# Designing a minibinder against a PPOX class oxidoreductase

Target, a PPOX class F420-dependent oxidoreductase from Chloroflexota: MATKTSPPSPVASASSPTRWMLMADARTAILTAEFVALTTYRLDGRAVTTPVWAAAEDGRLYIFSNAKAGKVKRLRNSGRATLAPCTFAGKITGSEHPAEAVLLPADQMPRVWQRLIKKYGLPARAFAFYDWLRNRIGMEPSAGIEVRLTP

Starting binder, 65 residues: EEEDGSDAQDIFLARFMSTFSRLVRELRRLRRDGGGSRRRYRRILRLLIRLILYFLLYILLEIRQ

Modelled complex:
Amino acid sequence: MATKTSPPSPVASASSPTRWMLMADARTAILTAEFVALTTYRLDGRAVTTPVWAAAEDGRLYIFSNAKAGKVKRLRNSGRATLAPCTFAGKITGSEHPAEAVLLPADQMPRVWQRLIKKYGLPARAFAFYDWLRNRIGMEPSAGIEVRLTP
Amino acid sequence: EEEDGSDAQDIFLARFMSTFSRLVRELRRLRRDGGGSRRRYRRILRLLIRLILYFLLYILLEIRQ
Repeated sequence: MATKTSPPSPVASASSPTRWMLMADARTAILTAEFVALTTYRLDGRAVTTPVWAAAEDGRLYIFSNAKAGKVKRLRNSGRATLAPCTFAGKITGSEHPAEAVLLPADQMPRVWQRLIKKYGLPARAFAFYDWLRNRIGMEPSAGIEVRLTP
Repeated sequence: EEEDGSDAQDIFLARFMSTFSRLVRELRRLRRDGGGSRRRYRRILRLLIRLILYFLLYILLEIRQ
């Protein structure tokens, strides 16, 4: 009579569904990493990767950069980005995750510094003061970057 | 070209933070232990010098554009 008693147990397929757990672990690793490797792309599609200070808030990352940096110029052309946790030397230590980056208006820089200071403390205060000093003497202020991990 | 010097600042920024983290750990150990050896004080001095160096290198690269 009826030989089908229940749907198959998920035990055999559990290793495949653990991919979403690995993706969630990758997201968490990036949002909590001391340093993050930010990859941005040239117009011809070539990737450029550098380590950055990144502070997480509400699932997004906040980064400061010299306004004349190559990554800022590349982000003006395309917000496409990739994130991964890394060492201070830029060696990737975890899974890469696709992302979208946006250059923030200048009036958002205090918010960017506030987040960085919360995470990094005195070192970030030193660089925030340097940025304030540069602005006071007429030099170009830092660019702020907001990065979200895309599904 | 325009991509080289500015992106190199990212490495000095990360090295600055890493050096600072090590300095804080050494200072915590010094306080916890109620003092330290001559070797520990020399290490702390070297870390302070590195912090200054990485900050100055960051500034220098910015000036060069």

The binder's two helices meet a target site that includes strand residues Thr50, Pro51 and Phe64, loop residues Phe35, Trp53 and Phe88, and the helical stretch from Tyr120 to Arg134. All structures and binding outcomes here are computed, and none is measured.

Every substitution is in the binder. Each variant is compared with the baseline, the best design so far, and only an improvement is carried forward.

## The face of the first helix

Does Ser18Thr with Phe20Thr bind more tightly than the baseline?

Prediction: No, far less tightly. Ser18 touches target Phe88, and Phe20 covers target Leu122 and Pro123. The variant has no reliable placement. Threonine is small and favors helices poorly, so lost coverage or a strained helix may contribute.

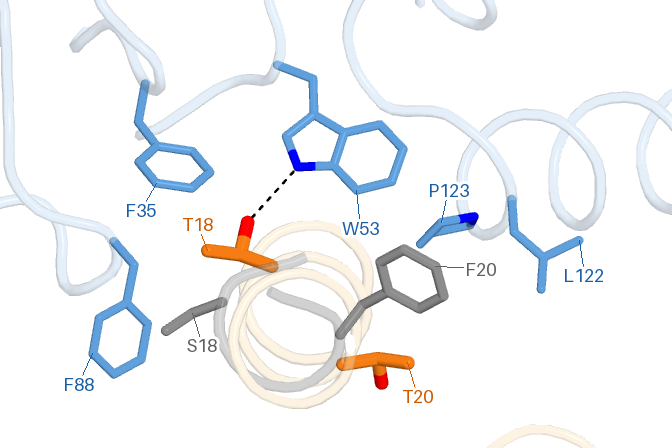
Ser18Thr and Phe20Thr near target Phe88, Leu122 and Pro123, with old side chains gray, new ones orange and target residues blue. Throughout, dashed lines are the polar contacts of just the one model drawn; only those that persist from model to model count as bonds in the text.

Is Asp10Gln, Ile11His, Ala14Phe and Met17Ile a better, worse or equivalent combination?

Prediction: Much worse, with no dependable docking. Ala14 sits among target Phe35, Pro51 and Phe88, where a ring may not fit. Asp10, Ile11 and Met17 also touch the target, so the cause is unresolved.

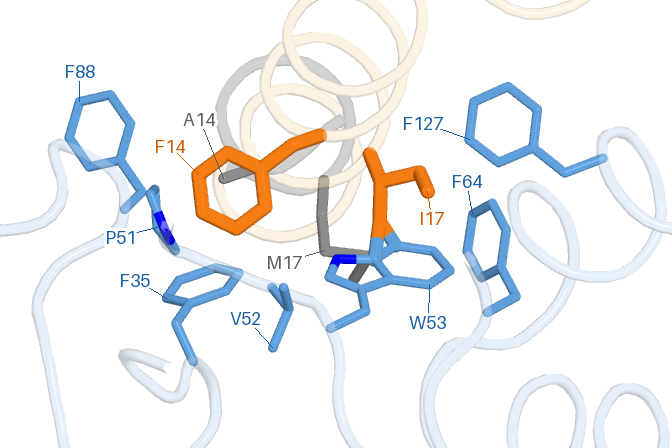
Ala14Phe and Met17Ile near target Phe35, Pro51, Trp53 and Phe88.

Would Asp10Trp, Leu13Trp, Ala14Tyr and Gln65Glu hurt the binder's grip?

Prediction: Yes, severely, leaving its position uncertain. Three large aromatics replace smaller residues facing target Thr50, Pro51 and Trp53, which suggests crowding.

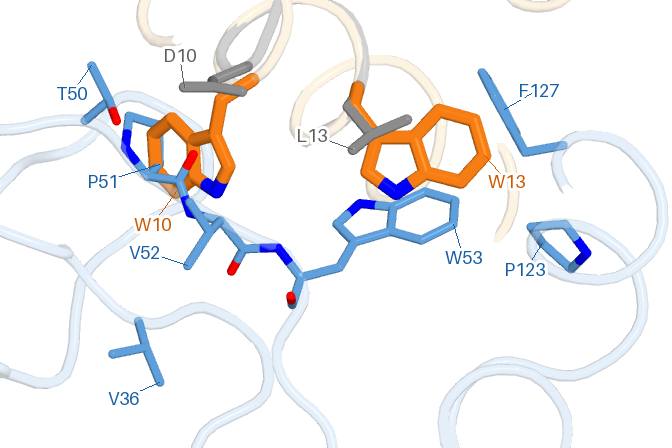
Asp10Trp and Leu13Trp laid onto the baseline's pose, near target Thr50, Pro51, Trp53 and Phe127.

Which binds more strongly, Asp7Asn with Phe16Met or the baseline?

Prediction: The baseline, by far. Neutral Asn7 loses the salt bridge to target Arg74 and the hydrogen bonding to the target backbone at Gly70 and Lys71. Met16 keeps target Phe127 but loses Trp53 and Pro123. Either loss could matter.

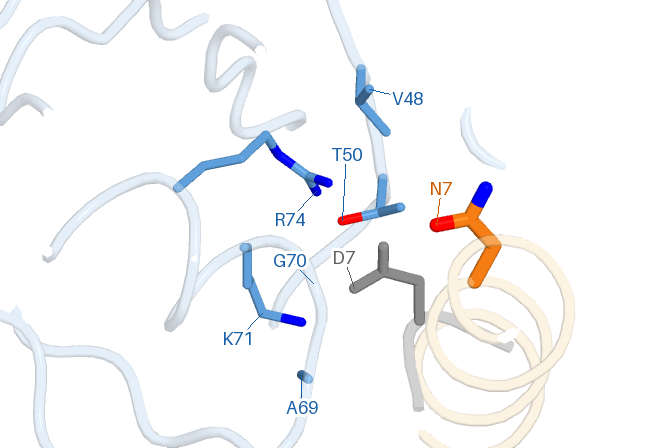
Asp7Asn near target Thr50, Gly70, Lys71 and Arg74.

## The second helix and its neighbors

Is Arg15Tyr with Glu62Gln preferred over the baseline?

Prediction: No, the baseline binds far better. Arg15 rests against target Phe88, while Glu62 forms a salt bridge with target Arg134. Glutamine lacks that charge, which may help explain why no convincing complex emerges.

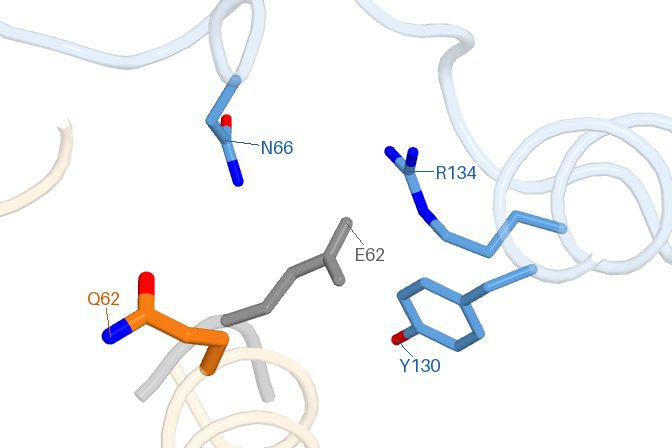
Glu62Gln laid onto the baseline's pose, near target Asn66, Tyr130 and Arg134.

Does Arg15Lys with Phe55Ala bind more tightly?

Prediction: No, less tightly. Neither new residue keeps a lasting contact. Lys15 leaves target Phe88, and alanine is probably too short to cover target Ala126, Phe127 and Tyr130 as Phe55 does.

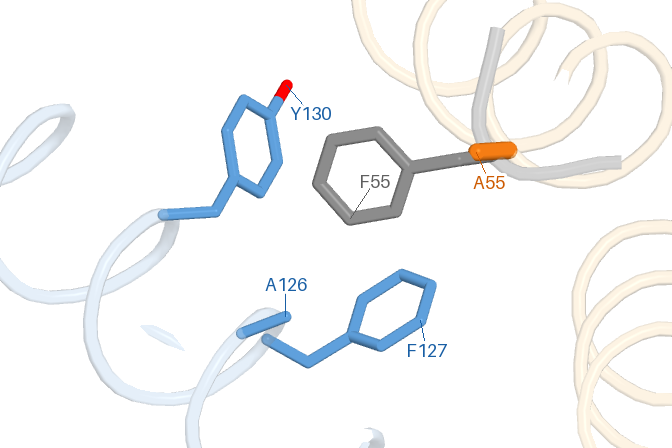
Phe55Ala near target Ala126, Phe127 and Tyr130.

Is Ser6Pro, Asp10Phe, Leu13Ile and Tyr58Met better, worse or equivalent?

Prediction: About equivalent, so the baseline stays. The binder shifts, and Phe10 trades polar bonds for contact with target Phe35, Pro51, Val52 and Phe88. Ile13 loses a backbone hydrogen bond to target Trp53, Met58 loses target Phe127, and Asp7 loses its salt bridge. Gains and losses may cancel.

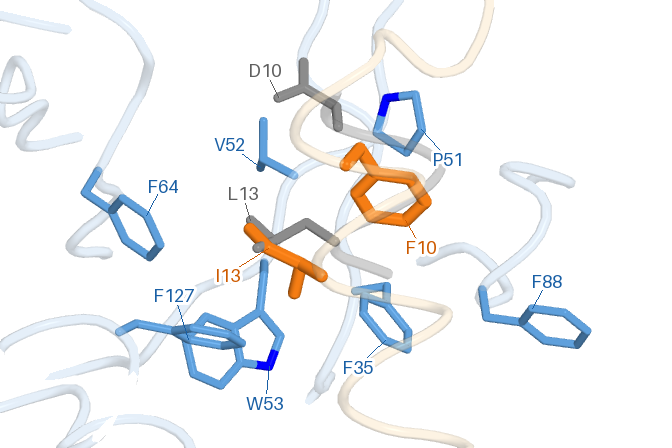
Asp10Phe and Leu13Ile near target Phe35, Pro51, Trp53 and Phe88.

## The N-terminal loop and the middle of the first helix

Would Glu2Arg, Asp10Gln, Ala14Asn and Glu26Asp hurt the grip?

Prediction: Yes, greatly, and no trustworthy arrangement is found. Arg2 puts positive charge near target Lys73, and Gln10 removes the charge that pairs with target Lys71. The electrostatics may suffer, but no substitution is isolated.

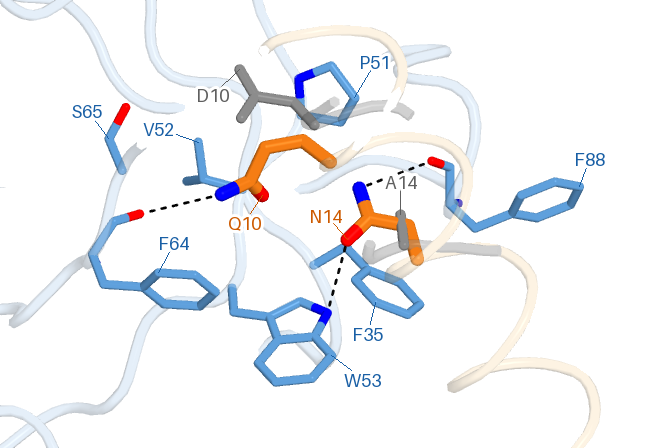
Ala14Asn and Asp10Gln near target Phe35, Pro51, Trp53 and Phe88.

Which binds more strongly, Glu2Gln with Glu3Thr or the baseline?

Prediction: The baseline. Thr3 gives up the salt bridge to target Arg42, which Gln2 only grazes. Removing two acids beside a basic patch plausibly weakens attraction.

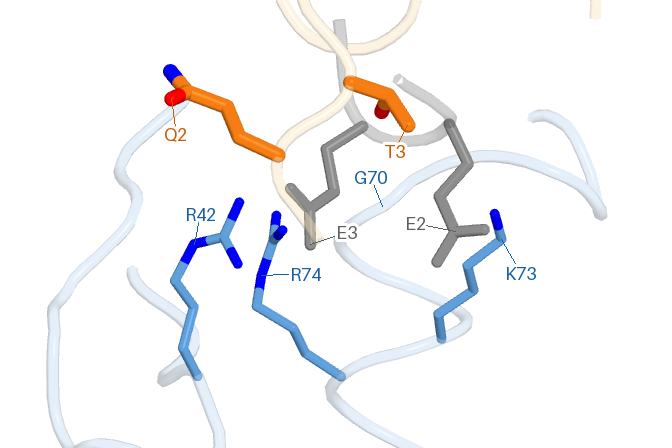
Glu3Thr and Glu2Gln near target Arg42, Lys73 and Arg74.

Is Ala14Leu with Met17Asp preferred?

Prediction: No, the baseline binds far better, and the variant finds no clear binding mode. Met17 nestles among target Phe35, Trp53, Tyr120 and Pro123, a nonpolar setting likely to penalize a charge. Leu14 may add crowding.

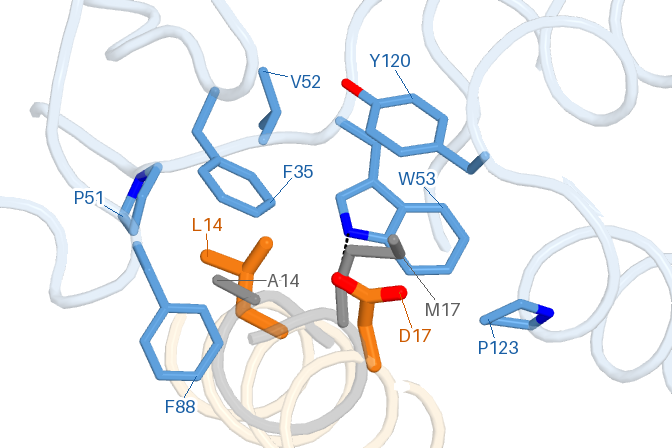
Met17Asp and Ala14Leu near target Phe35, Trp53, Phe88 and Tyr120.

Does Glu2Asp, Ala14Ile, Ile59Val and Gln65Phe bind more tightly?

Prediction: No, less tightly, although Asp2 gains a salt bridge to target Lys73. Ile14 loses target Phe35, and nearby Asp10 and Leu13 lose hydrogen bonds to target Thr50 and Trp53. The branched side chain may be displacing the helix.

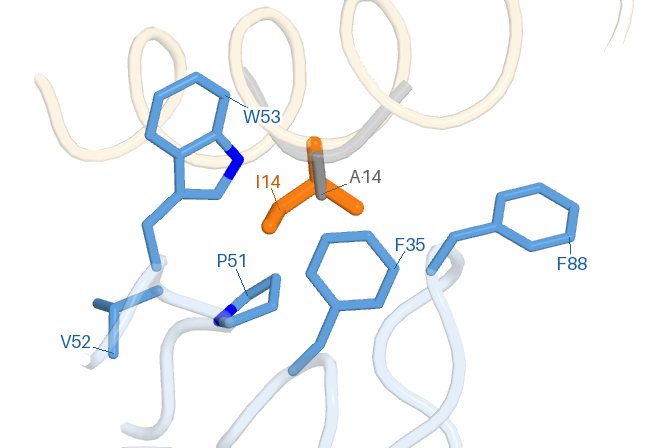
Ala14Ile near target Phe35, Pro51 and Phe88.

## The aromatic patch and its rim

Is Leu13Gln with Met17Leu better, worse or equivalent?

Prediction: Better, and it becomes the baseline. Gln13 retains leucine's contacts with target Trp53, Phe64 and Phe127. Leu17 keeps methionine's partners and adds target Glu34. A snugger fit is possible, but such similar contacts explain little.

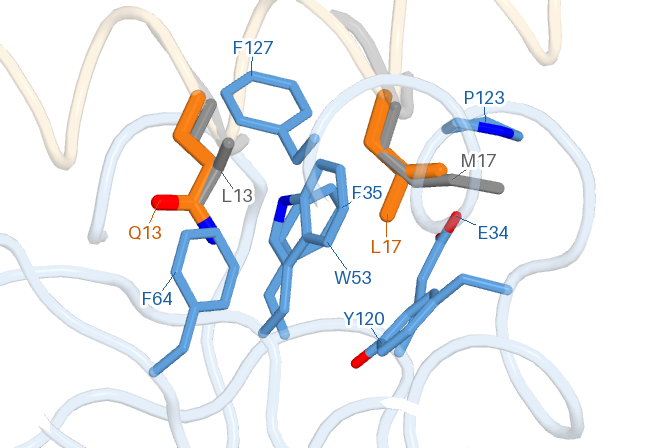
Met17Leu and Leu13Gln near target Glu34, Phe35, Trp53 and Phe127.

Would Ser21Arg with Glu62Asp hurt the grip?

Prediction: No, it improves it, and both substitutions carry forward. Ser21 only brushes target Glu34, whereas the long, positive Arg21 forms a salt bridge with it. Asp62 preserves the bridge to target Arg134 and hydrogen bonds to target Asn66 and Tyr130. The added charge pair may help.

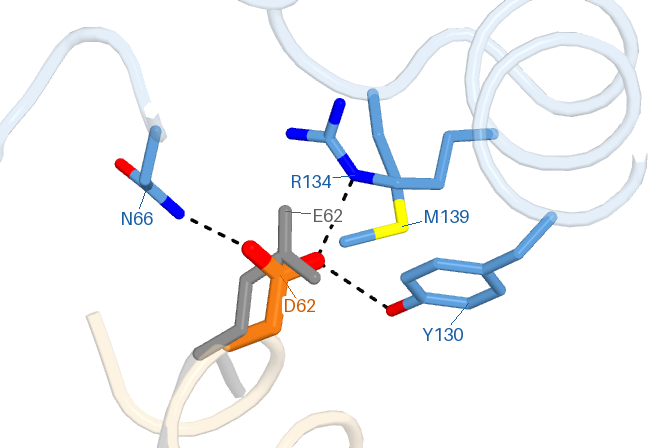
Glu62Asp near target Asn66, Tyr130 and Arg134.

Which binds more strongly, Ala14Asn with Ile63Leu or the baseline?

Prediction: Neither; they look equivalent, and the baseline stays. Asn14 hydrogen-bonds to target Trp53 and the target backbone at Pro51 and Phe88, while Leu63 settles against target Met139. Asp10 and Gln13 lose hydrogen bonds, perhaps offsetting these gains.

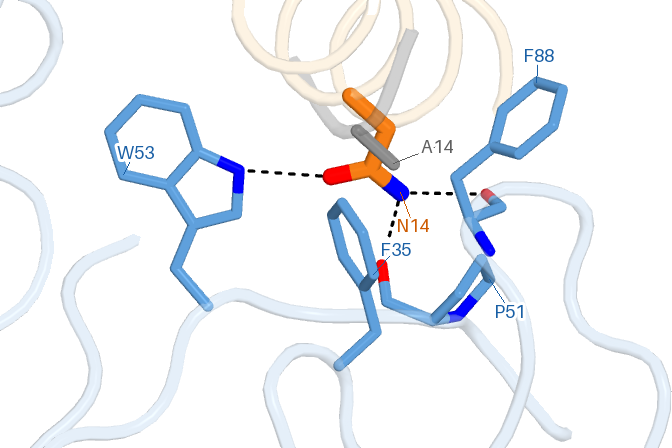
Ala14Asn near target Phe35, Pro51, Trp53 and Phe88.

Is Arg15Tyr with Phe16Met preferred?

Prediction: No, the baseline binds better. Tyr15 keeps contact with target Phe88, but Met16 again loses target Trp53 and Pro123. A flat ring seems to cover this surface better than a flexible chain.

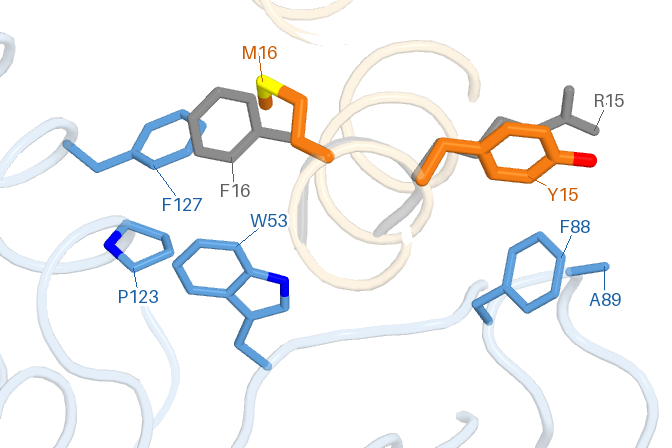
Phe16Met and Arg15Tyr near target Trp53, Phe88, Pro123 and Phe127.

## Polar contacts from the N-terminus along the first helix

Does Glu3Asp with Arg21His bind more tightly?

Prediction: No, about as tightly, so the baseline stays. Glu3 now only skims target Lys73, whereas Asp3 forms salt bridges with target Arg42 and Arg74. His21 swaps the bridge to target Glu34 for a hydrogen bond, possibly cancelling that gain.

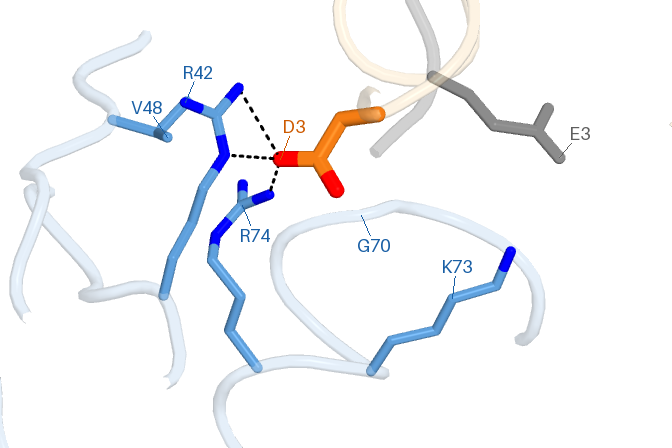
Glu3Asp near target Arg42, Lys73 and Arg74.

Is Asp7Glu, Asp10Gln, Ala14Asn and Ser18Phe better, worse or equivalent?

Prediction: Better, and it becomes the baseline. Gln10 and Asn14 both hydrogen-bond to the backbone of target Pro51, and respectively to target Lys71 and Trp53. Phe18 offers a ring to target Phe88, while Glu7 leaves target Thr50. The same two amides appear in an earlier, far weaker variant, so their value seems to depend on the surrounding sequence.

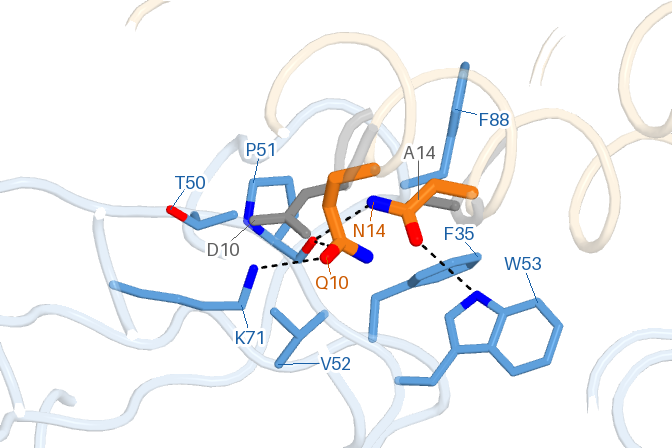
Ala14Asn and Asp10Gln near target Pro51, Trp53, Lys71 and Phe88.

Would Glu2Arg, Gln10Ser, Leu17Asn and Phe55His hurt the grip?

Prediction: Yes, sharply, leaving no credible placement. Asn17 and His55 bring polar groups to nonpolar contacts around target Trp53 and Phe127, and Ser10 may be too short to replace glutamine's bonds. Arg2 also reverses a charge, so no single cause stands out.

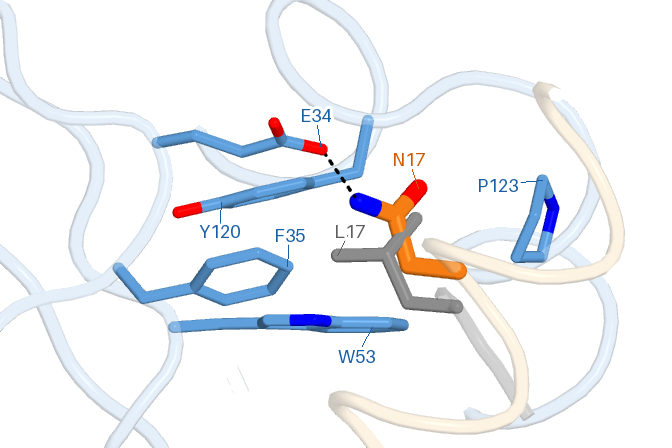
Leu17Asn near target Phe35, Trp53, Tyr120 and Pro123.

## What the whole interface wants

The best design adds Leu13Gln, Met17Leu, Ser21Arg, Glu62Asp, Asp7Glu, Asp10Gln, Ala14Asn and Ser18Phe to the start. It is predicted to bind far better, with a confidently modelled interface.

Final binder: EEEDGSEAQQIFQNRFLFTFRRLVRELRRLRRDGGGSRRRYRRILRLLIRLILYFLLYILLDIRQ

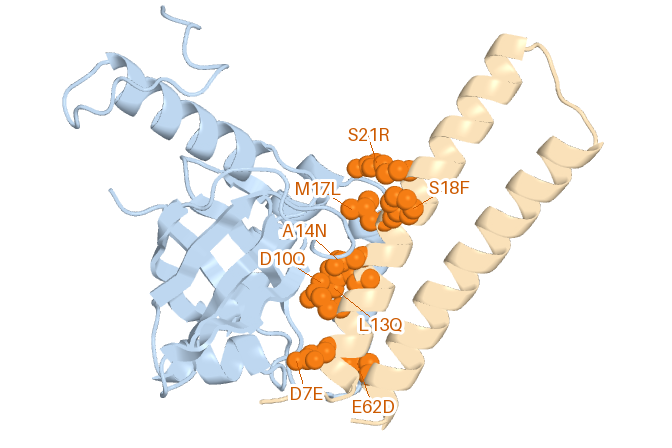
The final complex, with the target pale blue, the binder pale orange and side chains that differ from the start as orange spheres.

Because substitutions always come in groups, each preference is an inference. The predictions favor a nonpolar core of binder Phe16, Leu17, Phe20 and Phe55, covering target Phe35, Trp53 and the helix around Pro123 and Phe127. Beside it, they favor amides at binder positions 10, 13 and 14, together with Phe18 against target Phe88. At the rim, they favor an acidic binder N-terminus near target Arg42, an acid at binder position 62 for target Arg134, and arginine or perhaps histidine at binder position 21 for target Glu34.

The predictions argue against large hydrophobic side chains at binder position 14, polar ones at 17, arginine at 2, and replacing the phenylalanines at 16, 20 and 55 with smaller or more flexible residues.